The target is a bacterial DUF86 domain-containing protein.

Target sequence: MIDRELVTRKMVLIAADLSTLEAVARKDRASYLASPTDELVAERLLERMIGRMIDINFHVITEAGQPPPADYYESFIRLSRLGALDHEFATRIAGCAGLRNRIVHEYDEIDPARVHEALQSAVEDIPAYLRRINEYLGQAPG

Starting nanobody binder (both chains are numbered sequentially, with no antibody scheme): QVQLVESGGGLVQVGGSLRLSCVVSGSIFDLYIMGWYRQAPGKRREMVADIFSGGGTNYAGSVKGRFTISRDNAKKTSYLQMNNVKPEDTGVYYCRLDSEGDYWGQGTQVTVSS

Computed backbone of the complex, before any changes:
């Protein structure tokens, strides 16, 4: 059984970071690359927000009686099989798992220009993810 | 204040096993990511493993199949079971808690000897 309070708390924490994410994303590429502070903030926000989404994915999949996903990318794809995300959206947002892994594994080698590019997609995809999970929770038996 | 205290480090022979523990004290949500990182002399700190509150795990390729991360949310504790240790596993191991803030322990030394 999905723990709706647990998932809601995780979603609230993701949502709390959205305004800061949007502020950094609004900076043009040149301004962003000139600001080490913005770079650190963006990387930390993406790591934290993506990690929380993956955590929600694993919970939903496990409570549906399925074995854990093989990796973090698959965790998003598995949500489409459960009907929580449509397939096209799941495939698009699943790429964020690779970004999170690069941030935690390749800290000094990550290209800040690519992070700035990812911010442009994240400001739309993360709220869309939250809306879809919220809708799914409203449909699931309590 | 949130504090992380690692324990269980020490000297271990090649091929042996060691279990590290990280106890979190202070205010936390048990919804967050707990992890282990390590730093060998003269090298960058690297991720070893992390575990999400929902049970998802991630491992560095160099430790996959040998190390197992687990957590006990009631005890606010993360564990790293290190099996079949190798000389390249030598280093200082740090516990990390990704919560309302980003918290790190002081580290515990693991030395693998032949």
């Amino acid at each position: 059984m999905i723990d709706r309070e647990l998932v809601t708390r995780k979603m609230v924490l993701i949502a709390a970071d959205l305004s800061t994410l949007e502020a950094v994303a609004r900076k043009d590429r040149a301004s962003y690359l000139a600001s080490p502070t913005d770079e650190l903030v963006a990387e930390r926000l993406l790591e934290r927000m993506i990690g929380r989404m993956i955590d929600i994915n694993f919970h939903v999949i496990t409570e549906a009686g399925q074995p854990p996903p093989a990796d973090y990318y698959e965790s998003f794809i598995r949500l489409s099989r459960l009907g929580a995300l449509d397939h096209e959206f799941a495939t698009r947002i699943a790429g964020c798992a690779g970004l999170r892994n690069r941030i935690v594994h390749e800290y000094d080698e990550i290209d800040p220009a690519r992070v700035h590019e990812a911010l442009q997609s994240a400001v739309e995809d993360i709220p869309a993810y939250l809306r879809r999970i919220n809708e799914y929770l409203g449909q699931a038996p309590g | 204040q949130v504090q992380l205290v690692e324990s269980g480090g020490g000297l271990v022979q090649v091929g042996g096993s060691l279990r590290l523990s990280c106890v979190v004290s202070g205010s936390i949500f048990d919804l967050y990511i707990m992890g282990w990182y390590r730093q060998a002399p003269g090298k960058r700190r690297e991720m070893v493993a992390d575990i999400f509150s929902g049970g998802g795990t991630n491992y560095a390729g160099s430790v996959k199949g040998r190390f197992t991360i687990s957590r006990d949310n009631a005890k606010k504790t993360s564990y790293l079971q290190m099996n079949n240790v190798k000389p390249e596993d030598t280093g200082v191991y740090y516990c990390r808690l990704d919560s309302e803030g980003d918290y790190w322990g002081q580290g515990t030394q693991v030395t693998v000897s032949s």

Every structure and outcome here is computed, and none reflects a measured affinity.

The first mutant has alanine in place of Phe52, in the binder's CDR2. Our model suggests that this edit greatly enhances recognition of the target. The phenylalanine lies against target Gly51, Ile54, Asp55, Tyr72 and Arg100, whereas the alanine meets target Phe58. Elsewhere, binder Thr57 gains a backbone-to-backbone hydrogen bond with target Ala70, and binder Glu100 gains a salt bridge to target Arg9 and contact with target Leu13. The ring, for all its contacts, may have kept the binder from settling into a better position. This mutant becomes the parent sequence.

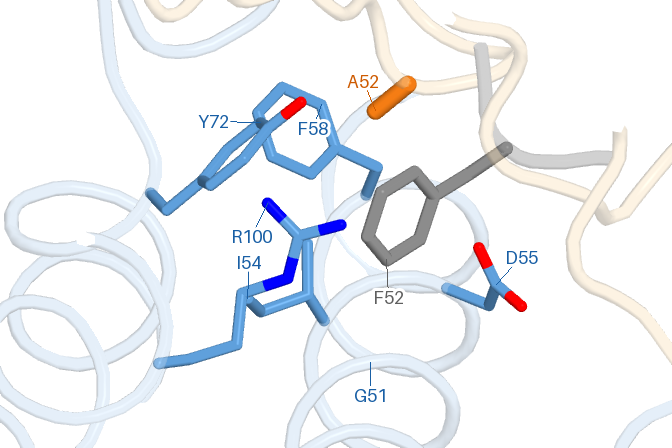
Alanine (new side chain, orange) in place of binder Phe52 (old side chain, gray), with target Gly51, Ile54, Asp55, Phe58, Tyr72 and Arg100 in blue. Only one of the repeated predictions is pictured each time, with dashes for its possible hydrogen bonds; the discussion ignores those that don't recur across predictions.

With isoleucine in place of Gly56 in CDR2, the binder is expected to bind far less avidly than the parent sequence. The glycine only grazes target Phe58 and the loop from Pro69 to Tyr72. Isoleucine presses against much of that patch, but the bond from binder Thr57 to target Ala70 disappears, as does the salt bridge from binder Asp98 to target Arg44. A branched side chain here probably displaces the binder.

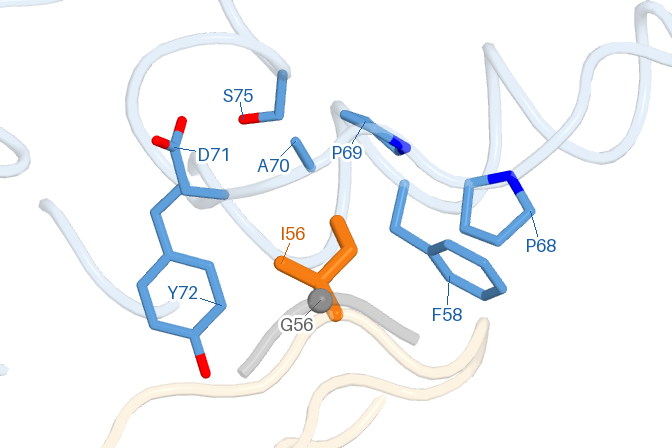
Isoleucine in place of binder Gly56, with target Phe58, Pro68 through Tyr72, and Ser75.

In our computational screen, asparagine in place of binder Ser53 is predicted to leave binding about the same. In the parent sequence this CDR2 serine has no lasting contact with the target, and asparagine only brushes target Phe58. Little is gained or lost, and serine stays.

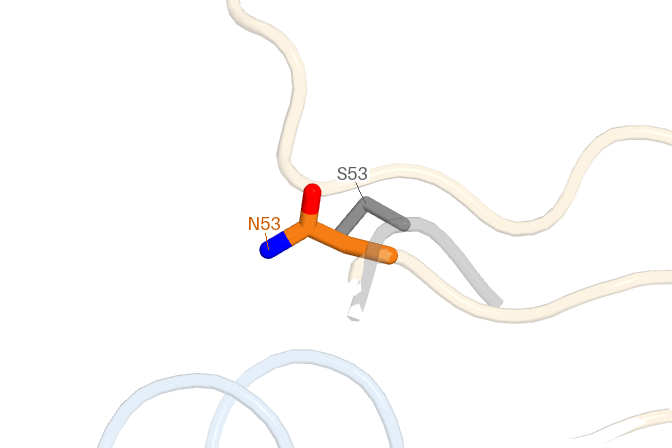
Asparagine in place of binder Ser53, with no target residue near enough to draw.

The mutant with tryptophan in place of Asp98 in CDR3, modelled in complex with the target, is seemingly a much weaker binder. The aspartate forms a salt bridge with target Arg44 while sitting near the like charge of target Glu47. Tryptophan instead rests against target Glu47 and Arg48. Binder Arg44 also loses its packing against target Asp108, and binder Glu100 its contact with target Leu13. Aromatic bulk appears a poor substitute for a charge pair on this charged stretch of helix.

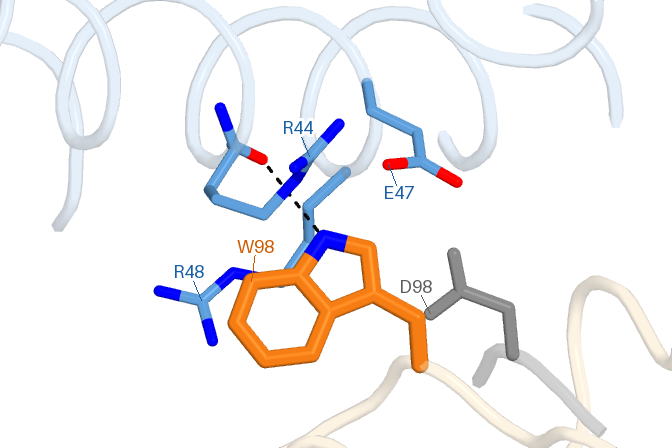
Tryptophan in place of binder Asp98, with target Arg44, Glu47 and Arg48.

Compared with the parent sequence, the binder carrying tryptophan in place of Asp50 shows a large loss of predicted affinity. This CDR2 aspartate nestles against target Tyr72, hydrogen-bonds to it, and forms a salt bridge with target Arg100. The mutant cannot be placed reliably on the target, so its contacts are unknown. Losing the charge and crowding a snug polar site are both plausible causes.

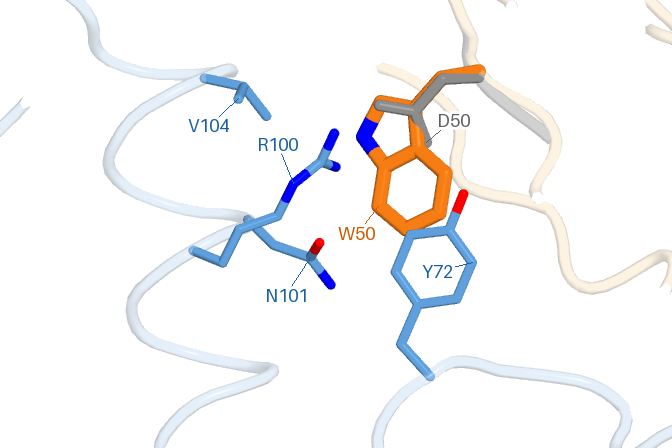
Tryptophan in place of binder Asp50, laid onto the parent sequence's pose, with target Tyr72, Arg100, Asn101 and Val104.

Our model suggests that valine in place of Phe29, in the binder's CDR1, hinders recognition of the target. Phenylalanine makes only glancing contact with target Leu6 and Arg9, while the valine mutant has a backbone hydrogen bond to that arginine. These contacts do not explain the loss. The ring may help shape CDR1 itself.

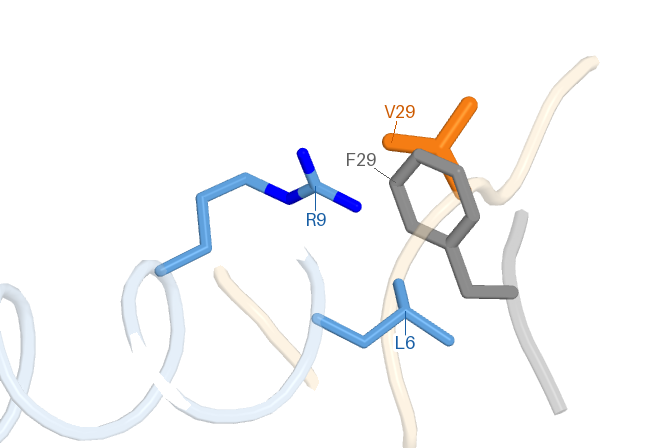
Valine in place of binder Phe29, with target Leu6 and Arg9.

The binder with methionine in place of Arg96 in CDR3 is expected to bind far less avidly than the parent sequence. Arginine pairs with target Glu47, despite the positive charge of target Arg44 nearby, and methionine finds no stable partner. Binder Tyr37 now hydrogen-bonds to target Glu47, binder Ile33 meets target Asp55, and binder Asp98 switches its salt bridge from target Arg44 to Arg52. Binder Thr57 loses its backbone bond. The rearranged contacts apparently cannot replace the original network of charges.

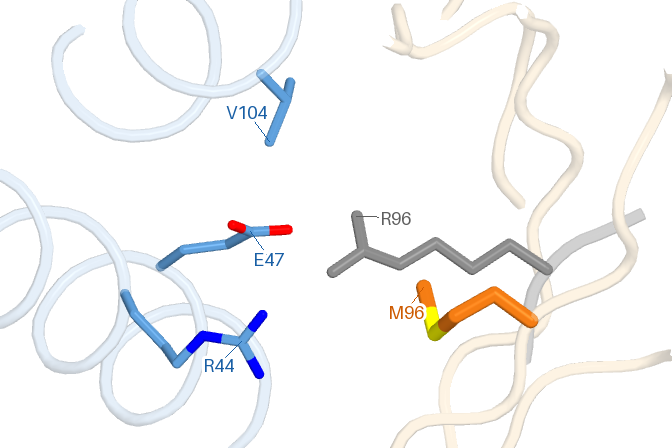
Methionine in place of binder Arg96, with target Arg44, Glu47 and Val104.

In our screen, valine in place of Gly54 in CDR2 is predicted to leave binding essentially unchanged. Glycine skims target Phe58, Thr62 and Pro68, and valine sits more firmly against the threonine and proline. Binder Ile33 gains a backbone hydrogen bond to target Asp55 and contact with target Tyr72, but binder Asp102 loses its salt bridge to target Arg44. The changes may cancel, and the edit is not kept.

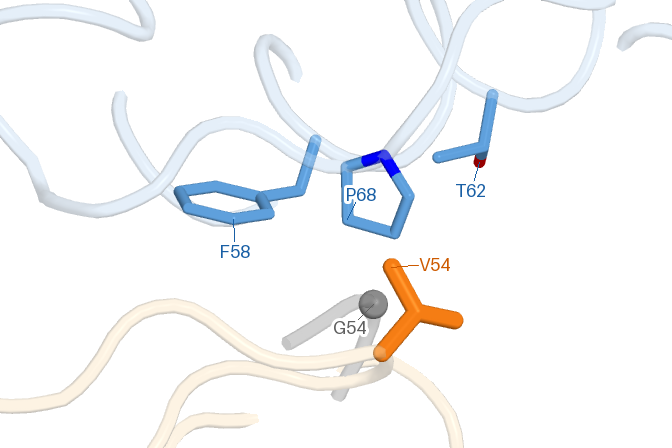
Valine in place of binder Gly54, with target Phe58, Thr62 and Pro68.

Modelled with the target, the mutant with asparagine in place of Thr57 in CDR2 seems no different as a binder. The backbone bond to target Ala70 gives way to faint contact with target Ala70, Asp71 and Tyr72, and binder Asp102 again loses its bridge to target Arg44. Neither interaction looks essential, so losing the Ala70 bond is unlikely to explain other mutants' large losses by itself. Threonine stays.

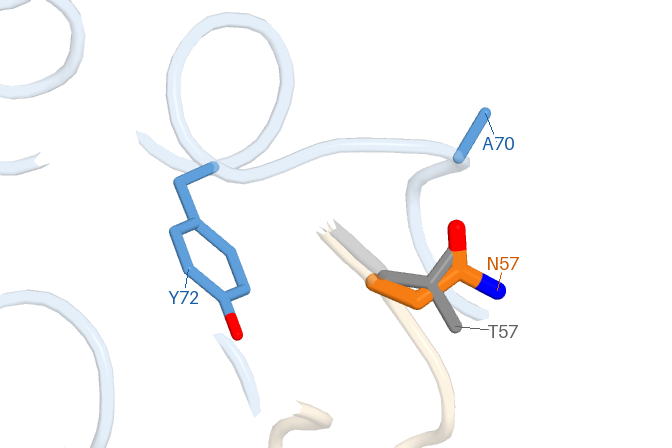
Asparagine in place of binder Thr57, with target Ala70 and Tyr72.

Relative to the parent sequence, the binder carrying serine in place of Arg96 shows a large drop in computed affinity. Serine is short and uncharged, and makes no persistent contact where arginine bridges to target Glu47. Binder Asp98 loses its bridge to target Arg44, binder Thr57 its backbone bond, and binder Arg44 its packing against target Asp108, although binder Ile33 gains a backbone hydrogen bond to target Asp55. As with methionine, removing the arginine seems to unsettle the neighbouring charge pair too.

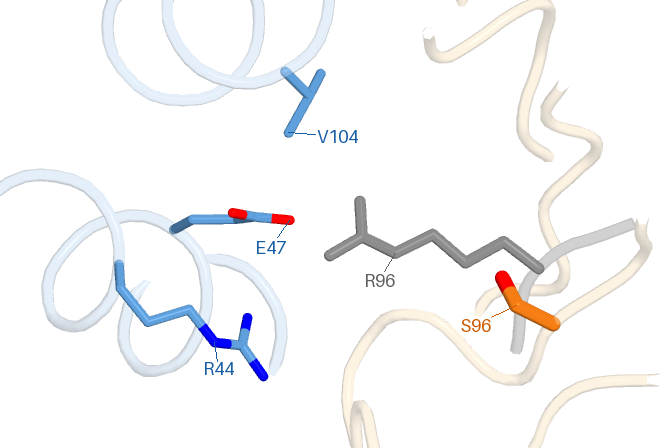
Serine in place of binder Arg96, with target Arg44, Glu47 and Val104.

Our model suggests that serine in place of binder Gly54 greatly hinders recognition of the target. Serine turns glycine's light contact with target Phe58 and Thr62 into close packing and hydrogen-bonds to the threonine. Binder Tyr32 and Ser53 gain hydrogen bonds to target Asp55, while binder Thr57 loses its backbone bond. The contacts do not account for so large a loss, and size alone cannot, since valine is tolerated here. Added hydrogen bonds do not guarantee a better prediction.

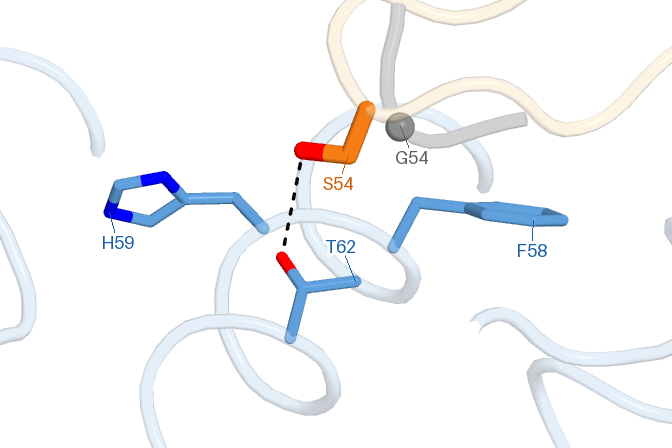
Serine in place of binder Gly54, with target Phe58, His59 and Thr62.

With proline in place of Gly101 in CDR3, the binder is expected to bind much less avidly than the parent sequence. Neither residue holds a contact with the target, so the effect is probably indirect. Salt bridges from binder Glu100 to target Arg9 and from binder Arg44 to target Asp108 vanish, while binder Asp98 gains one to target Arg100. Proline restricts the backbone and may forbid a loop shape that glycine allows.

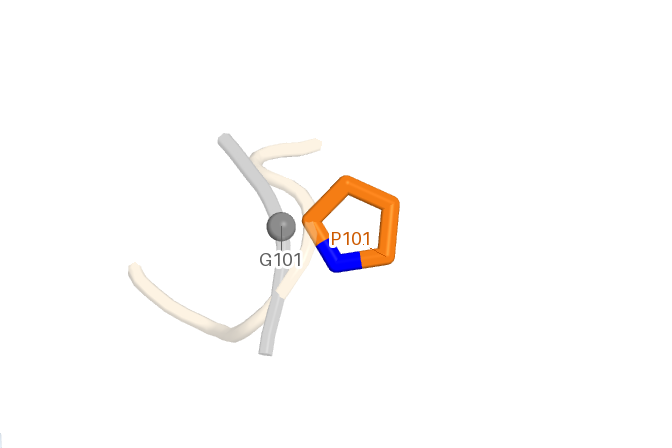
Proline in place of binder Gly101, with no target residue near enough to draw.

In our computational screen, glutamate in place of binder Asp98 is predicted to weaken binding. The longer acid remains near target Glu47 but pairs with target Arg100 instead of Arg44, and binder Glu100 gains a backbone hydrogen bond to target Arg52. Keeping the charge may be why this costs less than tryptophan, but aspartate's shorter reach seems to suit the site better.

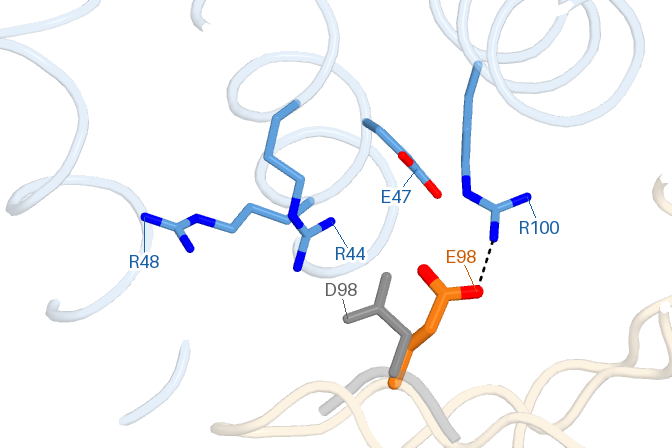
Glutamate in place of binder Asp98, with target Arg44, Glu47, Arg48 and Arg100.

The mutant with asparagine in place of Leu31 in CDR1, modelled in the complex, appears to bind about as well as the parent sequence. Leucine lies against target Leu6, Lys10 and His59 and has a backbone hydrogen bond to the lysine. Asparagine retains that bond and the contact with target Leu6, which suggests that the rest of leucine's packing adds little. The edit is not carried forward.

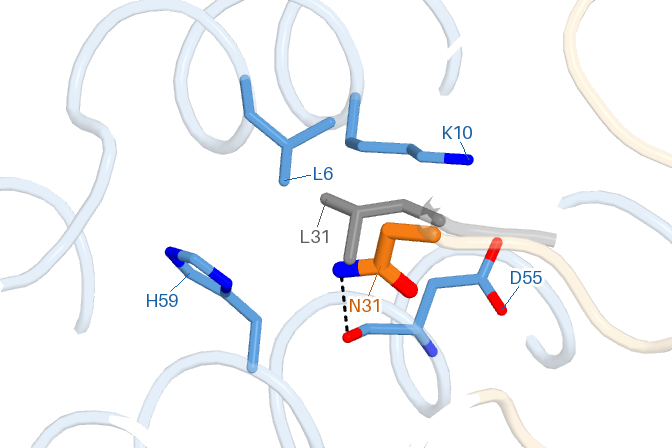
Asparagine in place of binder Leu31, with target Leu6, Lys10, Asp55 and His59.

Compared with the parent sequence, the binder carrying lysine in place of Arg96 shows a large loss of predicted affinity. Like arginine, lysine bridges to target Glu47 and sits near target Arg44, yet binder Thr57 loses its backbone bond and binder Glu100 parts from target Leu13. Positive charge is evidently not enough. With methionine and serine also faring badly, the site may need the reach and flat, hydrogen-bonding guanidinium group of arginine, though the contacts do not establish this.

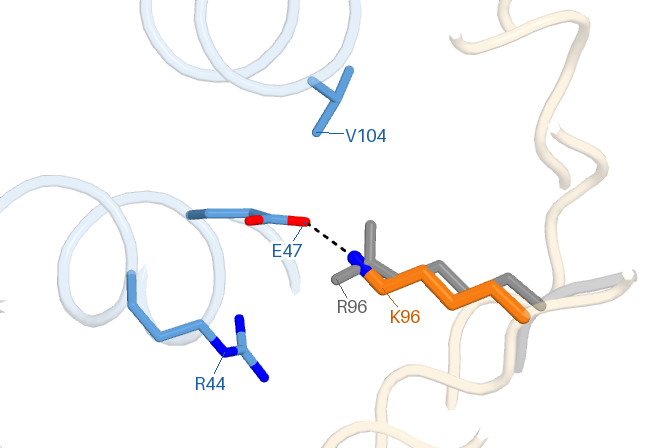
Lysine in place of binder Arg96, with target Arg44, Glu47 and Val104.

Our model suggests that glutamate in place of Tyr32 in CDR1 enhances recognition of the target. Tyrosine scarcely reaches target Asp55, whereas glutamate forms a salt bridge with target Lys10. Binder Leu31 gives up its backbone bond to that lysine, and binder Ile33 trades contact with target Gly51 for contact with target Tyr72 and a backbone hydrogen bond to target Asp55. The likeliest source of the gain is that a nearly idle side chain now complements a charge on the target helix. This mutant, which retains Ala52, becomes the parent sequence.

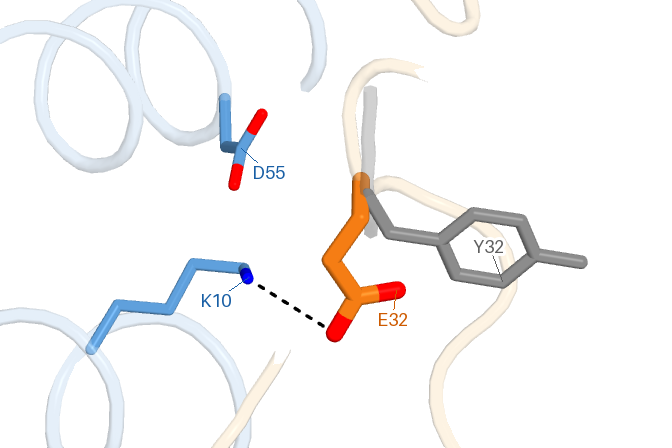
Glutamate in place of binder Tyr32, with target Lys10 and Asp55.

The binder with asparagine in place of Ser53, now alongside Glu32, is expected to bind far less avidly than the parent sequence. Serine lightly touches target Phe58, and asparagine touches target Asp55 just as lightly. Binder Ile33, however, loses its contact with target Ile54 and its backbone bond to target Asp55, and binder Thr57 loses its bond to target Ala70. The same edit is neutral alongside Tyr32, so Glu32 may seat the loops in a way that leaves less room here. Serine stays.

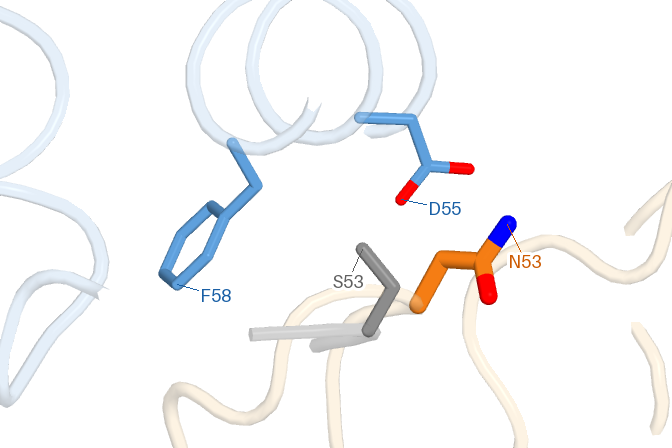
Asparagine in place of binder Ser53, with target Asp55 and Phe58.

The best design overall has alanine in place of Phe52 and glutamate in place of Tyr32. Its interface is modelled with confidence, and it is predicted to bind far better than the starting nanobody.

Final sequence: QVQLVESGGGLVQVGGSLRLSCVVSGSIFDLEIMGWYRQAPGKRREMVADIASGGGTNYAGSVKGRFTISRDNAKKTSYLQMNNVKPEDTGVYYCRLDSEGDYWGQGTQVTVSS

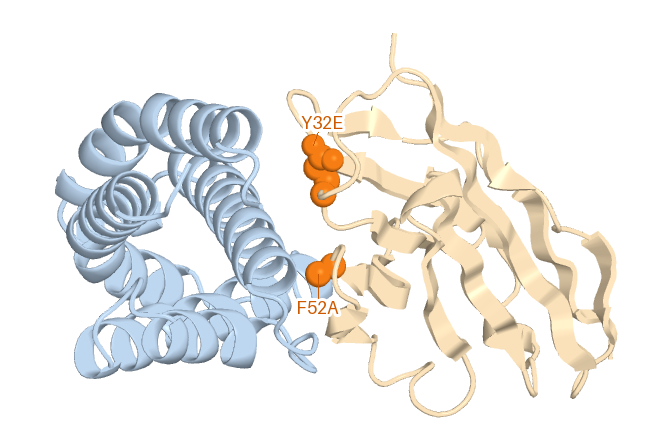
The whole final complex, with the target pale blue, the binder pale orange, and the side chains of binder Glu32 and Ala52 as orange spheres.

Against this target, the predictions favor precisely placed charges. Binder Asp50 pairs with target Arg100 and hydrogen-bonds to target Tyr72, binder Arg96 and Asp98 pair with target Glu47 and Arg44 respectively, and binder Glu32 meets target Lys10. They also favor a compact CDR2, with alanine at 52, serine at 53 and glycine at 56, along with phenylalanine at 29 in CDR1 and a flexible glycine at 101 in CDR3.

Other modelled contacts are not tested by direct edits. Binder Ile33 offers a hydrophobic side chain to target Ile54 and Tyr72, as binder Met47 does to target Val104 and His105, while binder Asn58 hydrogen-bonds to target Asn101 and His105. Binder Arg44, Glu100 and Asp102 bridge to target Asp108, Arg9 and Arg44 respectively.

In the binder, asparagine at 31 or 57 and valine at 54 are tolerated without benefit, at least alongside Tyr32. The predictions disfavor bulky side chains at 50, 52, 56 and 98, valine at 29, serine at 54, proline at 101, and asparagine at 53 once Glu32 is present. At 96 and 98, even replacements that preserve the charge are predicted to weaken binding.